# Fitting an antibody to a HicB-like antitoxin

The surface this antibody Fv covers combines exposed strands, an acidic loop and one side of a helix. It belongs to a bacterial HicB-like antitoxin domain-containing protein. All structures and outcomes here are computed, and none has been checked by experiment.

Target: MKKTIKELQFKVIIEQDEDGWYVASVPELEGCYTQGKTVEQVRERIKEVIRLVLETDKTAIKAKLQHPISTPNFLGIEDISIQYA

Starting antibody: VH: QVQLVESGGGVVRPGRSLRLSCAASGFSLFRFRMNWVRQAPGKGLEWVAYIYQFGDAQYYRDSVKGRFTISRDDSKNTLYLQMNSLRTEDTAVYYCARVNIFVHGYGHITSYMDVWGLGTTVTVSS VL: DIVMTQSPLSLSVTPGEPASISCRSSQSLLDKKGLNRLDWYLQKPGHSPQLLIYLASARFSGVPDRFSGSGSGTEYTLKISRVEAEDVGVYYCMQKLQRPYTFGQGTKLEIK

Predicted complex (target, then binder):
């Protein structure tokens, strides 16, 4: 049986919740999130959760296969302050 | 169709135990954190317990700590509440509720309870 | 524990008229990032609760635009611009700033 490998890229946001757990979420996939005690743990867990979501949501996998590489490239998120009166 | 259905309620005497089940259908439970919320007869809503995905952490209201245990079996798509040493003040309709977590704005995690079960009635009386 | 106090506890409204429900918290629900950690739920007669408004003012998917939420800190308001028969039930505010998460006592909305 011939093995077929596709590279799929997802943007992942990692933050800490109110209990100190690192939470990873995937904006491209509704309801795709998990947690871990360390950043490394949550990176591994979110990969498995993404796989399970794609296995159970045929619309999500179909859409992602059309655009497998996440674009645009991320450059940054900033807090911009303005003065208002 | 996304649905939560509780079961396992009943009438028991104080000091006894009950185990509630919350069966999920139309979605995979492993993707979500879950709450139990209860409502005493003629009264308002009261949060009871909370569980992370995979059972990583559990939290309880003080009045049930040490007596209630929240758990989940994601392979059976089912949430549980083991209620030991029941008291009359535990009399209520018990709801399970699905917690969805999302990022609001630029990197601020928040949540809401977007799917609620129908409820199961627990009556503790002598 | 954060105490949530609703007023009025009961409200009788003529169809088509506005309704306003108030919720006060015993401490500010504004978190460190400026979000008001308060949600509104409706429990229709014989049904389980359903989400209406999250983070004080954001409408949940499928909720009619006649529902709106406002407020900050310790005072919050749910408004219904034109009450309809299907809006009958008990409205609860809930804080999610810190555990234990707590609800207001509820406001029963009835049609005159």
């Amino acid at each position: 049986m011939k093995k077929t490998i596709k590279e799929l890229q997802f943007k992942v946001i990692i933050e800490q919740d109110e209990d100190g757990w690192y939470v990873a979420s995937v904006p491209e996939l509704e309801g795709c999130y998990t947690q871990g005690k360390t950043v490394e743990q949550v990176r591994e867990r979110i990969k498995e959760v993404i796989r399970l979501v794609l296995e159970t949501d045929k619309t999500a996998i179909k859409a992602k296969l059309q655009h497998p590489i996440s674009t645009p490239n991320f450059l940054g998120i900033e807090d911009i302050s303005i003065q208002y009166a | 169709q996304v649905q939560l259905v509780e079961s396992g309620g009943g009438v028991v005497r104080p000091g006894r135990s009950l185990r509630l089940s919350c069966a999920a259908s139309g979605f995979s439970l492993f993707r979500f954190r879950m709450n139990w919320v209860r409502q005493a007869p003629g009264k308002g809503l009261e949060w009871v317990a909370y569980i992370y995905q995979f059972g990583d952490a559990q939290y309880y209201r003080d009045s049930v700590k040490g007596r209630f245990t929240i758990s989940r079996d994601d392979s059976k798509n089912t949430l549980y509440l083991q209620m030991n040493s029941l008291r009359t003040e535990d009399t209520a309709v018990y709801y399970c509720a699905r917690v969805n977590i999302f990022v609001h704005g630029y990197g601020h995690i928040t949540s809401y309870m977007d799917v609620w079960g129908l409820g199961t009635t627990v009556t503790v009386s002598s | 524990d954060i105490v949530m106090t609703q007023s009025p506890l009961s409200l009788s409204v003529t169809p088509g008229e506005p309704a306003s429900i108030s919720c006060r918290s015993s401490q500010s629900l504004l978190d460190k990032k400026g979000l008001n950690r308060l949600d509104w739920y409706l429990q229709k007669p014989g049904h389980s609760p359903q989400l209406l408004i999250y983070l004080a003012s954001a409408r949940f998917s499928g909720v009619p635009d006649r529902f709106s939420g406002s407020g900050s800190g310790t005072e919050y308001t749910l408004k219904i611009s034109r009450v309809e028969a299907e809006d009958v039930g008990v409205y609860y505010c809930m804080q999610k700033l810190q555990r234990p998460y707590t609800f207001g006592q509820g406001t029963k909305l009835e049609i005159k």

Residues are numbered sequentially along each chain, not by an antibody scheme. Each variant is made from and compared with the parent sequence, meaning the best design so far.

## 1. Heavy-chain F54T + D56S

Phe54 grazes target Thr34, Gln35 and Val49. Asp56 rests on target Trp21, hydrogen-bonds to Gln35 and forms a salt bridge with Arg45. Do these replacements weaken or strengthen the predicted grip?

Result: They weaken it, and the parent sequence stays. No reliable pose emerges. Losing the charge pair may matter, but the two effects cannot be separated.

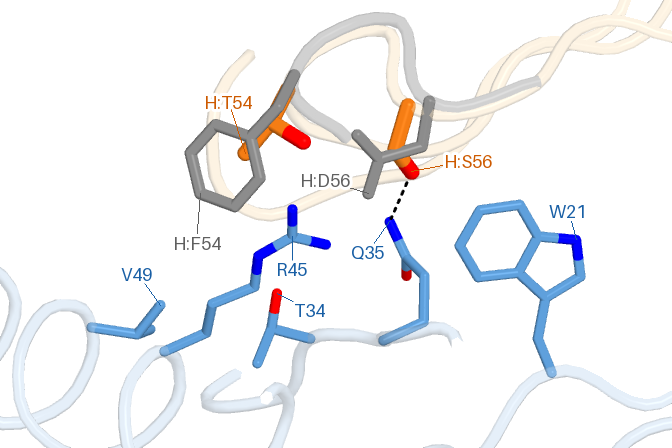
Heavy-chain F54T + D56S near target Trp21, Gln35 and Arg45, with old side chains gray, new ones orange and target residues blue. Only one of the repeated predictions is pictured each time, with dashes for its possible hydrogen bonds; the text follows the consensus of the predictions, so the two can differ.

## 2. Heavy-chain R33N + D56S

Arg33 pairs with target Asp17, hydrogen-bonds to Gln35, and holds Tyr33 through packing and a backbone hydrogen bond. Asp56 meets target Trp21, Gln35 and Arg45. Is predicted binding diminished in this variant?

Result: Yes, diminished, so the variant is dropped. Its placement is uncertain, though removing two charged side chains around target Gln35 plausibly disrupts a polar network.

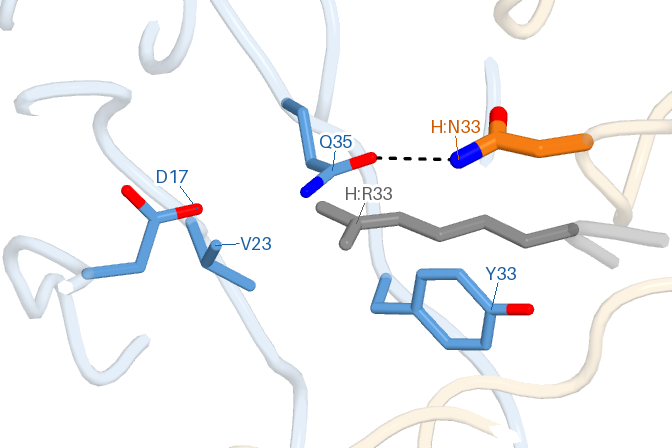
Heavy-chain R33N with target Asp17, Tyr33 and Gln35.

## 3. Heavy-chain Y106G

Tyr106, in CDR-H3, only brushes target Ile77. True or false: glycine here would boost predicted affinity.

Result: True, it goes up, and this becomes the parent sequence. Gly106 makes no lasting contact, but heavy-chain Phe32 reaches target Gly31, Val103 reaches target Pro27, and His108 gains a hydrogen bond to target Glu15. Heavy-chain Ala57 leaves target Trp21. Glycine's flexibility may let the loop settle.

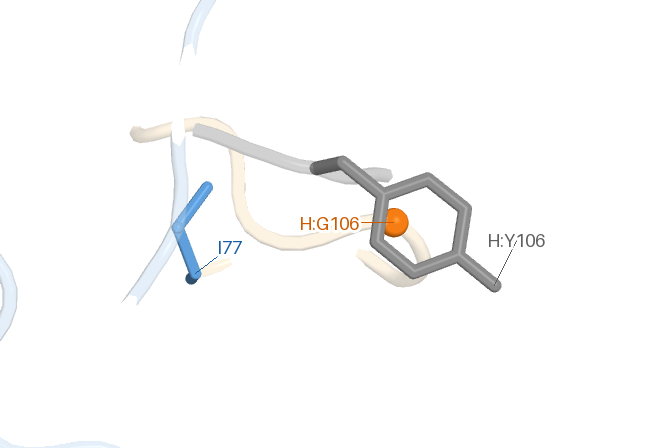
Heavy-chain Y106G with target Ile77.

## 4. Heavy-chain Y52R

Tyr52, in CDR-H2, lies against target Trp21 and Gln35 and hydrogen-bonds to Asp17 and Asp19. With arginine here, would you expect a stronger or weaker binder?

Result: Much weaker by prediction, and it is discarded. No dependable pose is found. Although the nearby acids could attract arginine, the site probably needs an aromatic ring.

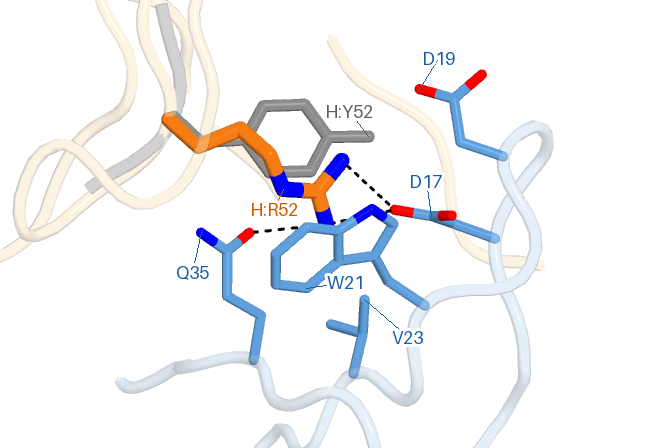
Heavy-chain Y52R among target Asp17, Asp19, Trp21 and Gln35.

## 5. Heavy-chain Y52T + D56I

Both original residues touch target Trp21 and Gln35, with Tyr52 also bonding to the target's Asp17 and Asp19, and Asp56 to its Arg45. Does this pair weaken or strengthen the modelled grip?

Result: It weakens it greatly, so the parent sequence stands. Without a trustworthy pose, the lost ring and lost charge are both suspects.

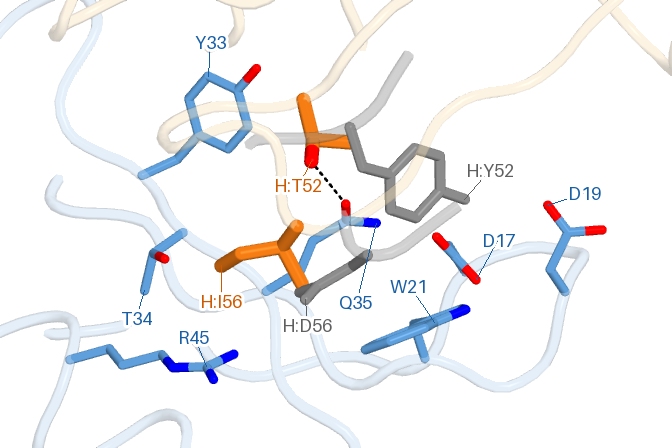
Heavy-chain Y52T + D56I near target Trp21, Gln35 and Arg45.

## 6. Heavy-chain I101F

Ile101, in CDR-H3, sits against target Val23 and Tyr33. Is computed binding diminished with phenylalanine?

Result: No, it is about the same, and the replacement is not kept. Phe101 covers the same residues, and heavy-chain Ile109 adds target Ala24, but polar links to target Asp17, Glu18 and Asp19 are lost. Extra bulk seems to offer no net benefit.

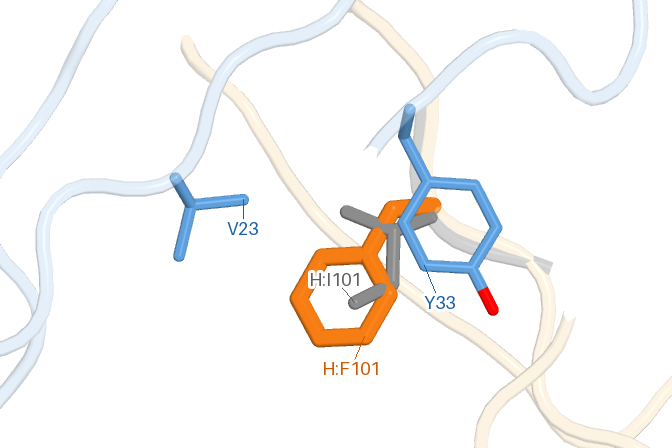
Heavy-chain I101F beside target Val23 and Tyr33.

## 7. Heavy-chain F30R + F32Y + F54Y

Phe30 touches target Leu52, Phe32 target Gly31 and Tyr33, and Phe54 target Arg45. True or false: these replacements would raise predicted affinity.

Result: False; it stays level, and the parent sequence is retained. All three keep their packing, and Arg30 adds a salt bridge to target Glu48. Bonds lost elsewhere to target Asp17, Glu18 and Asp19 may offset that gain.

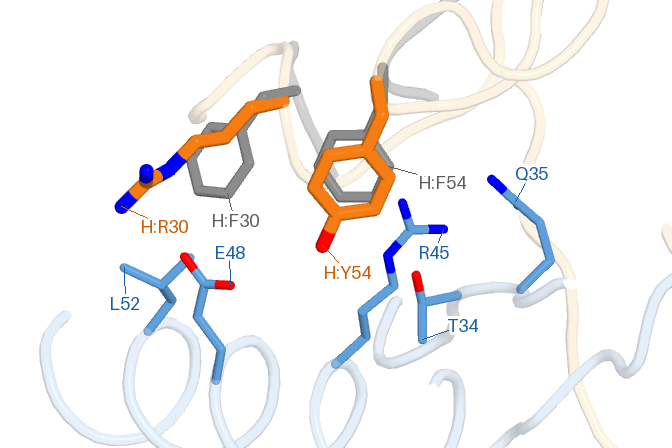
Heavy-chain F30R + F54Y with target Arg45, Glu48 and Leu52.

## 8. Heavy-chain R33Y + light-chain Y101F

Heavy-chain Arg33 engages target Asp17, Tyr33 and Gln35, while light-chain Tyr101 hydrogen-bonds to target Glu18. Would you expect this variant to be a stronger or weaker binder?

Result: Neither; the prediction is comparable, and nothing is carried forward. The new tyrosine loses the salt bridge but still packs against target Tyr33 and bonds to Gln35. Light-chain Phe101, lacking a hydroxyl, lets go of target Glu18. Those two acid contacts appear dispensable.

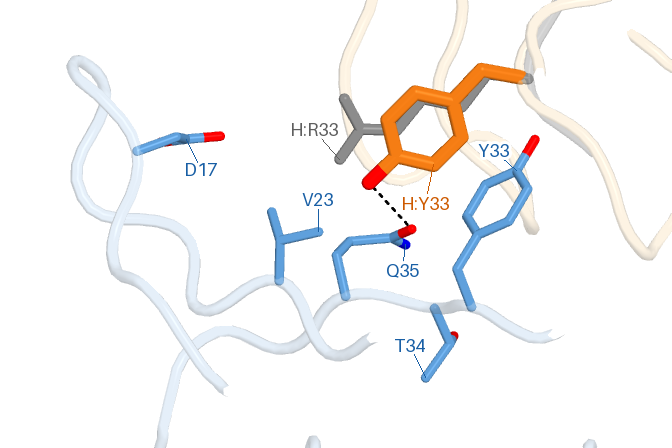
Heavy-chain R33Y with target Asp17, Tyr33 and Gln35.

## 9. Heavy-chain R31Y + F54L + D56Y

Arg31 hydrogen-bonds to the backbone of target Gly31. Phe54 and Asp56 both meet target Arg45, and Asp56 also meets target Trp21 and Gln35. Do the replacements weaken or strengthen the computed grip?

Result: They weaken it sharply and are dropped. No reliable pose shows why, although this is another unfavorable variant that removes Asp56.

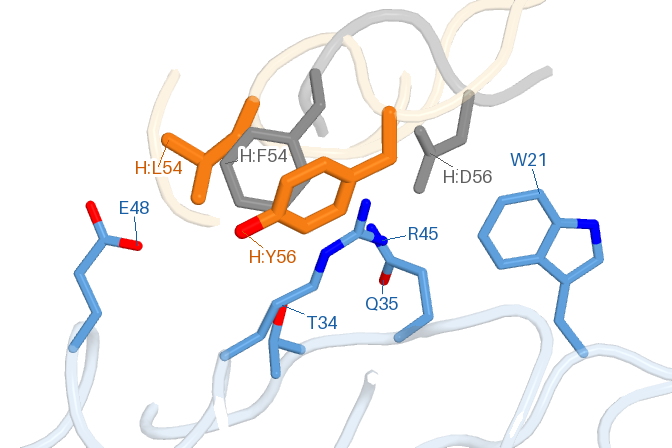
Heavy-chain F54L + D56Y near target Trp21, Gln35 and Arg45.

## 10. Heavy-chain R33S

From CDR-H1, the side chain of Arg33 reaches target Asp17, Tyr33 and Gln35. Is predicted binding diminished with serine?

Result: Yes, diminished, and the parent sequence stays. Ser33 keeps only the backbone hydrogen bond to target Tyr33. Heavy-chain Tyr50 gains a bond to target Gln35 as heavy-chain Asp56 loses one. Serine is probably too short to fill the site.

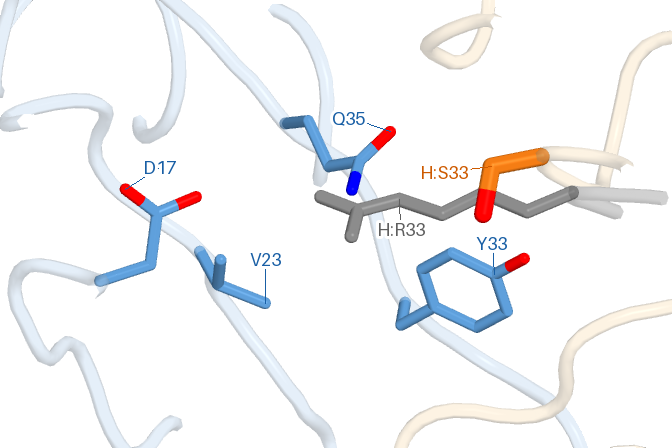
Heavy-chain R33S with target Asp17, Tyr33 and Gln35.

## 11. Heavy-chain Y52F + F54Y

Tyr52 bonds to target Asp17 and Asp19 while lying against Trp21 and Gln35. Phe54 leans on target Arg45. True or false: this pair would boost modelled affinity.

Result: True, it goes up, and both replacements enter the parent sequence. Both rings keep their packing, although Phe52 cannot bond to the acids and heavy-chain Arg33 loses its salt bridge. Heavy-chain Gln53 trades its contacts with target Tyr33 for another bond to target Gln35. The ring at 52 apparently matters more than its hydroxyl, but the contacts do not clearly explain the gain.

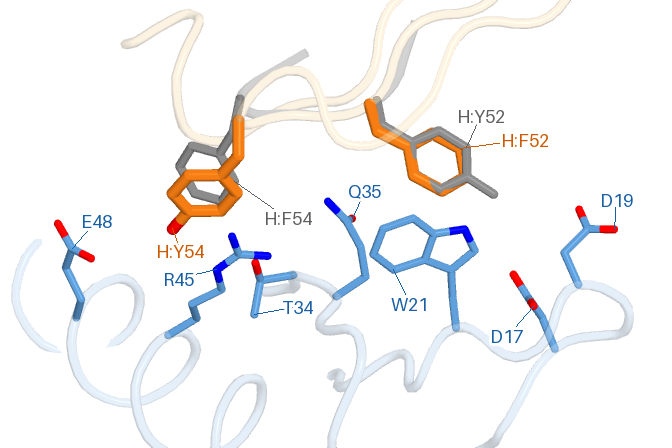
Heavy-chain Y52F + F54Y with target Asp17, Asp19, Trp21, Gln35 and Arg45.

## 12. Heavy-chain F32Y + F102V

Phe32 rests on target Tyr33, and Phe102 skims target Ser25. After both replacements, would you expect a stronger or weaker binder?

Result: Weaker in the prediction, so neither is kept. Tyr32 preserves the packing, Val102 has no stable contact, and heavy-chain Ile101 loses target Val23. Since F32Y appears in the neutral variant 7, Phe102 may help support CDR-H3, though its effect is not isolated.

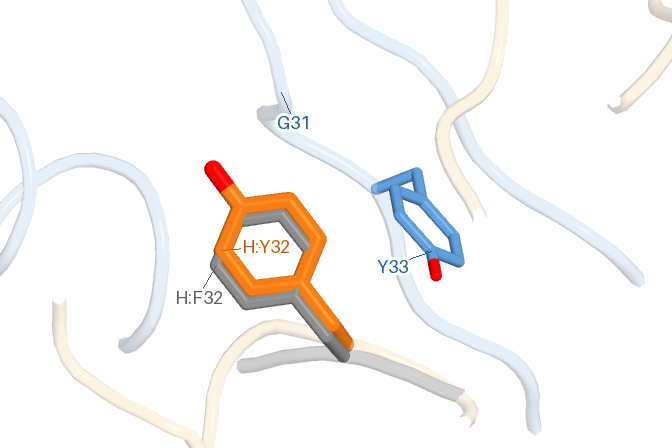
Heavy-chain F32Y beside target Gly31 and Tyr33.

## 13. Heavy-chain R33V + F52Y

Arg33 lies on target Tyr33 and bonds to Gln35, while Phe52 covers target Trp21 and Gln35. Does this variant weaken or strengthen the predicted grip?

Result: It weakens it greatly and is set aside. Tyr52 regains target Asp17, but Val33 keeps only its backbone bond, and heavy-chain Gln53 and Asp56 lose bonds to target Gln35. As with serine, a short residue at 33 probably hurts, and the reversal at 52 may add to the cost.

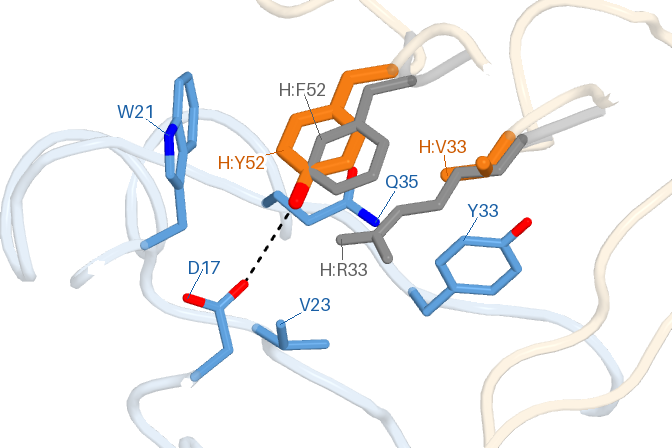
Heavy-chain R33V + F52Y with target Asp17, Trp21, Tyr33 and Gln35.

## 14. Heavy-chain S28F + I101A + S111F

Ser28 in CDR-H1 and Ser111 in CDR-H3 have no persistent target contacts, whereas Ile101 touches target Val23 and Tyr33. Is computed binding diminished in this variant?

Result: No; it is enhanced, giving a new parent sequence. Phe28 lies on target Leu52 and Thr56 in the helix. Ala101 gives up target Val23, but it and Phe111 both touch target Tyr33. The new rings probably bury more nonpolar surface, with alanine perhaps making room, though no single replacement can be credited.

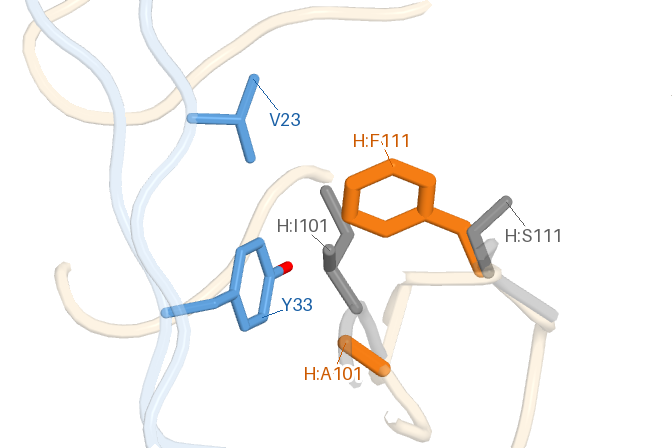
Heavy-chain I101A + S111F beside target Val23 and Tyr33.

## 15. Heavy-chain G107T

Gly107, in CDR-H3, makes only glancing contact with target Ile13 and Glu15. True or false: threonine would boost predicted affinity.

Result: False; it stays level, and the parent sequence stands. Thr107 meets target Ile77, a contact that may be too peripheral to matter.

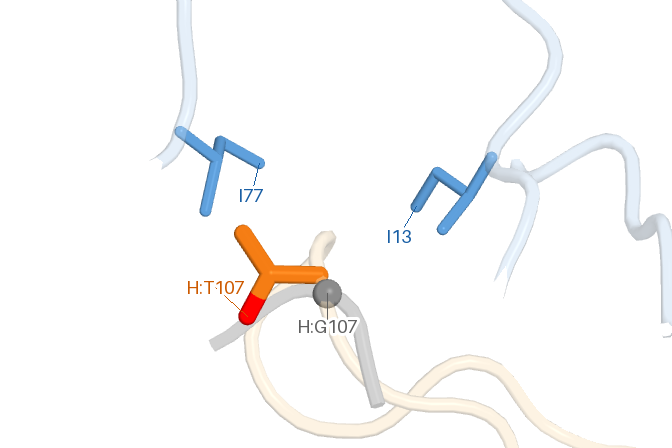
Heavy-chain G107T with target Ile13 and Ile77.

## What the predictions favor

The best design is variant 14, carrying heavy-chain S28F + Y52F + F54Y + I101A + Y106G + S111F. It is predicted to bind far better than the starting antibody, with a confidently modelled interface.

Final sequence: VH: QVQLVESGGGVVRPGRSLRLSCAASGFFLFRFRMNWVRQAPGKGLEWVAYIFQYGDAQYYRDSVKGRFTISRDDSKNTLYLQMNSLRTEDTAVYYCARVNAFVHGGGHITFYMDVWGLGTTVTVSS VL: DIVMTQSPLSLSVTPGEPASISCRSSQSLLDKKGLNRLDWYLQKPGHSPQLLIYLASARFSGVPDRFSGSGSGTEYTLKISRVEAEDVGVYYCMQKLQRPYTFGQGTKLEIK

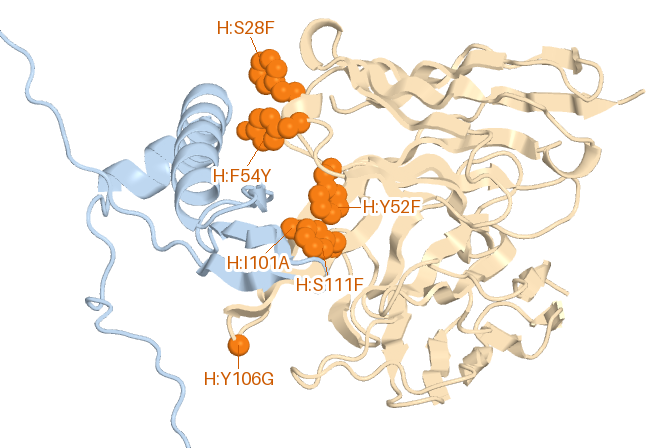
The whole final complex, with the target pale blue, the binder pale orange and side chains that differ from the start as orange spheres.

The modelled interface centers on target Trp21, Tyr33 and Gln35. At heavy-chain 33, the predictions favor a large side chain, arginine or tyrosine, that both packs and hydrogen-bonds. They favor an aromatic ring at heavy-chain 52, best as Phe52 together with Tyr54, which meets target Arg45 and Glu48. Heavy-chain Asp56 seems worth keeping opposite target Arg45, although it is never replaced alone.

Around this core, they favor glycine at heavy-chain 106 and the combination of Phe28 on the target helix with Ala101 and Phe111 on target Tyr33. Heavy-chain His108 and Ile109 hold target Glu15, and light-chain Arg99 pairs with target Glu18 and Asp19, though these binder positions are untested.

The predictions argue against short side chains at heavy-chain 33, nonaromatic ones at 52, and combinations that remove Asp56. A charge placed near an opposite charge is not enough by itself: this target appears to reward close aromatic packing with the hydrogen bonds to its Gln35 preserved.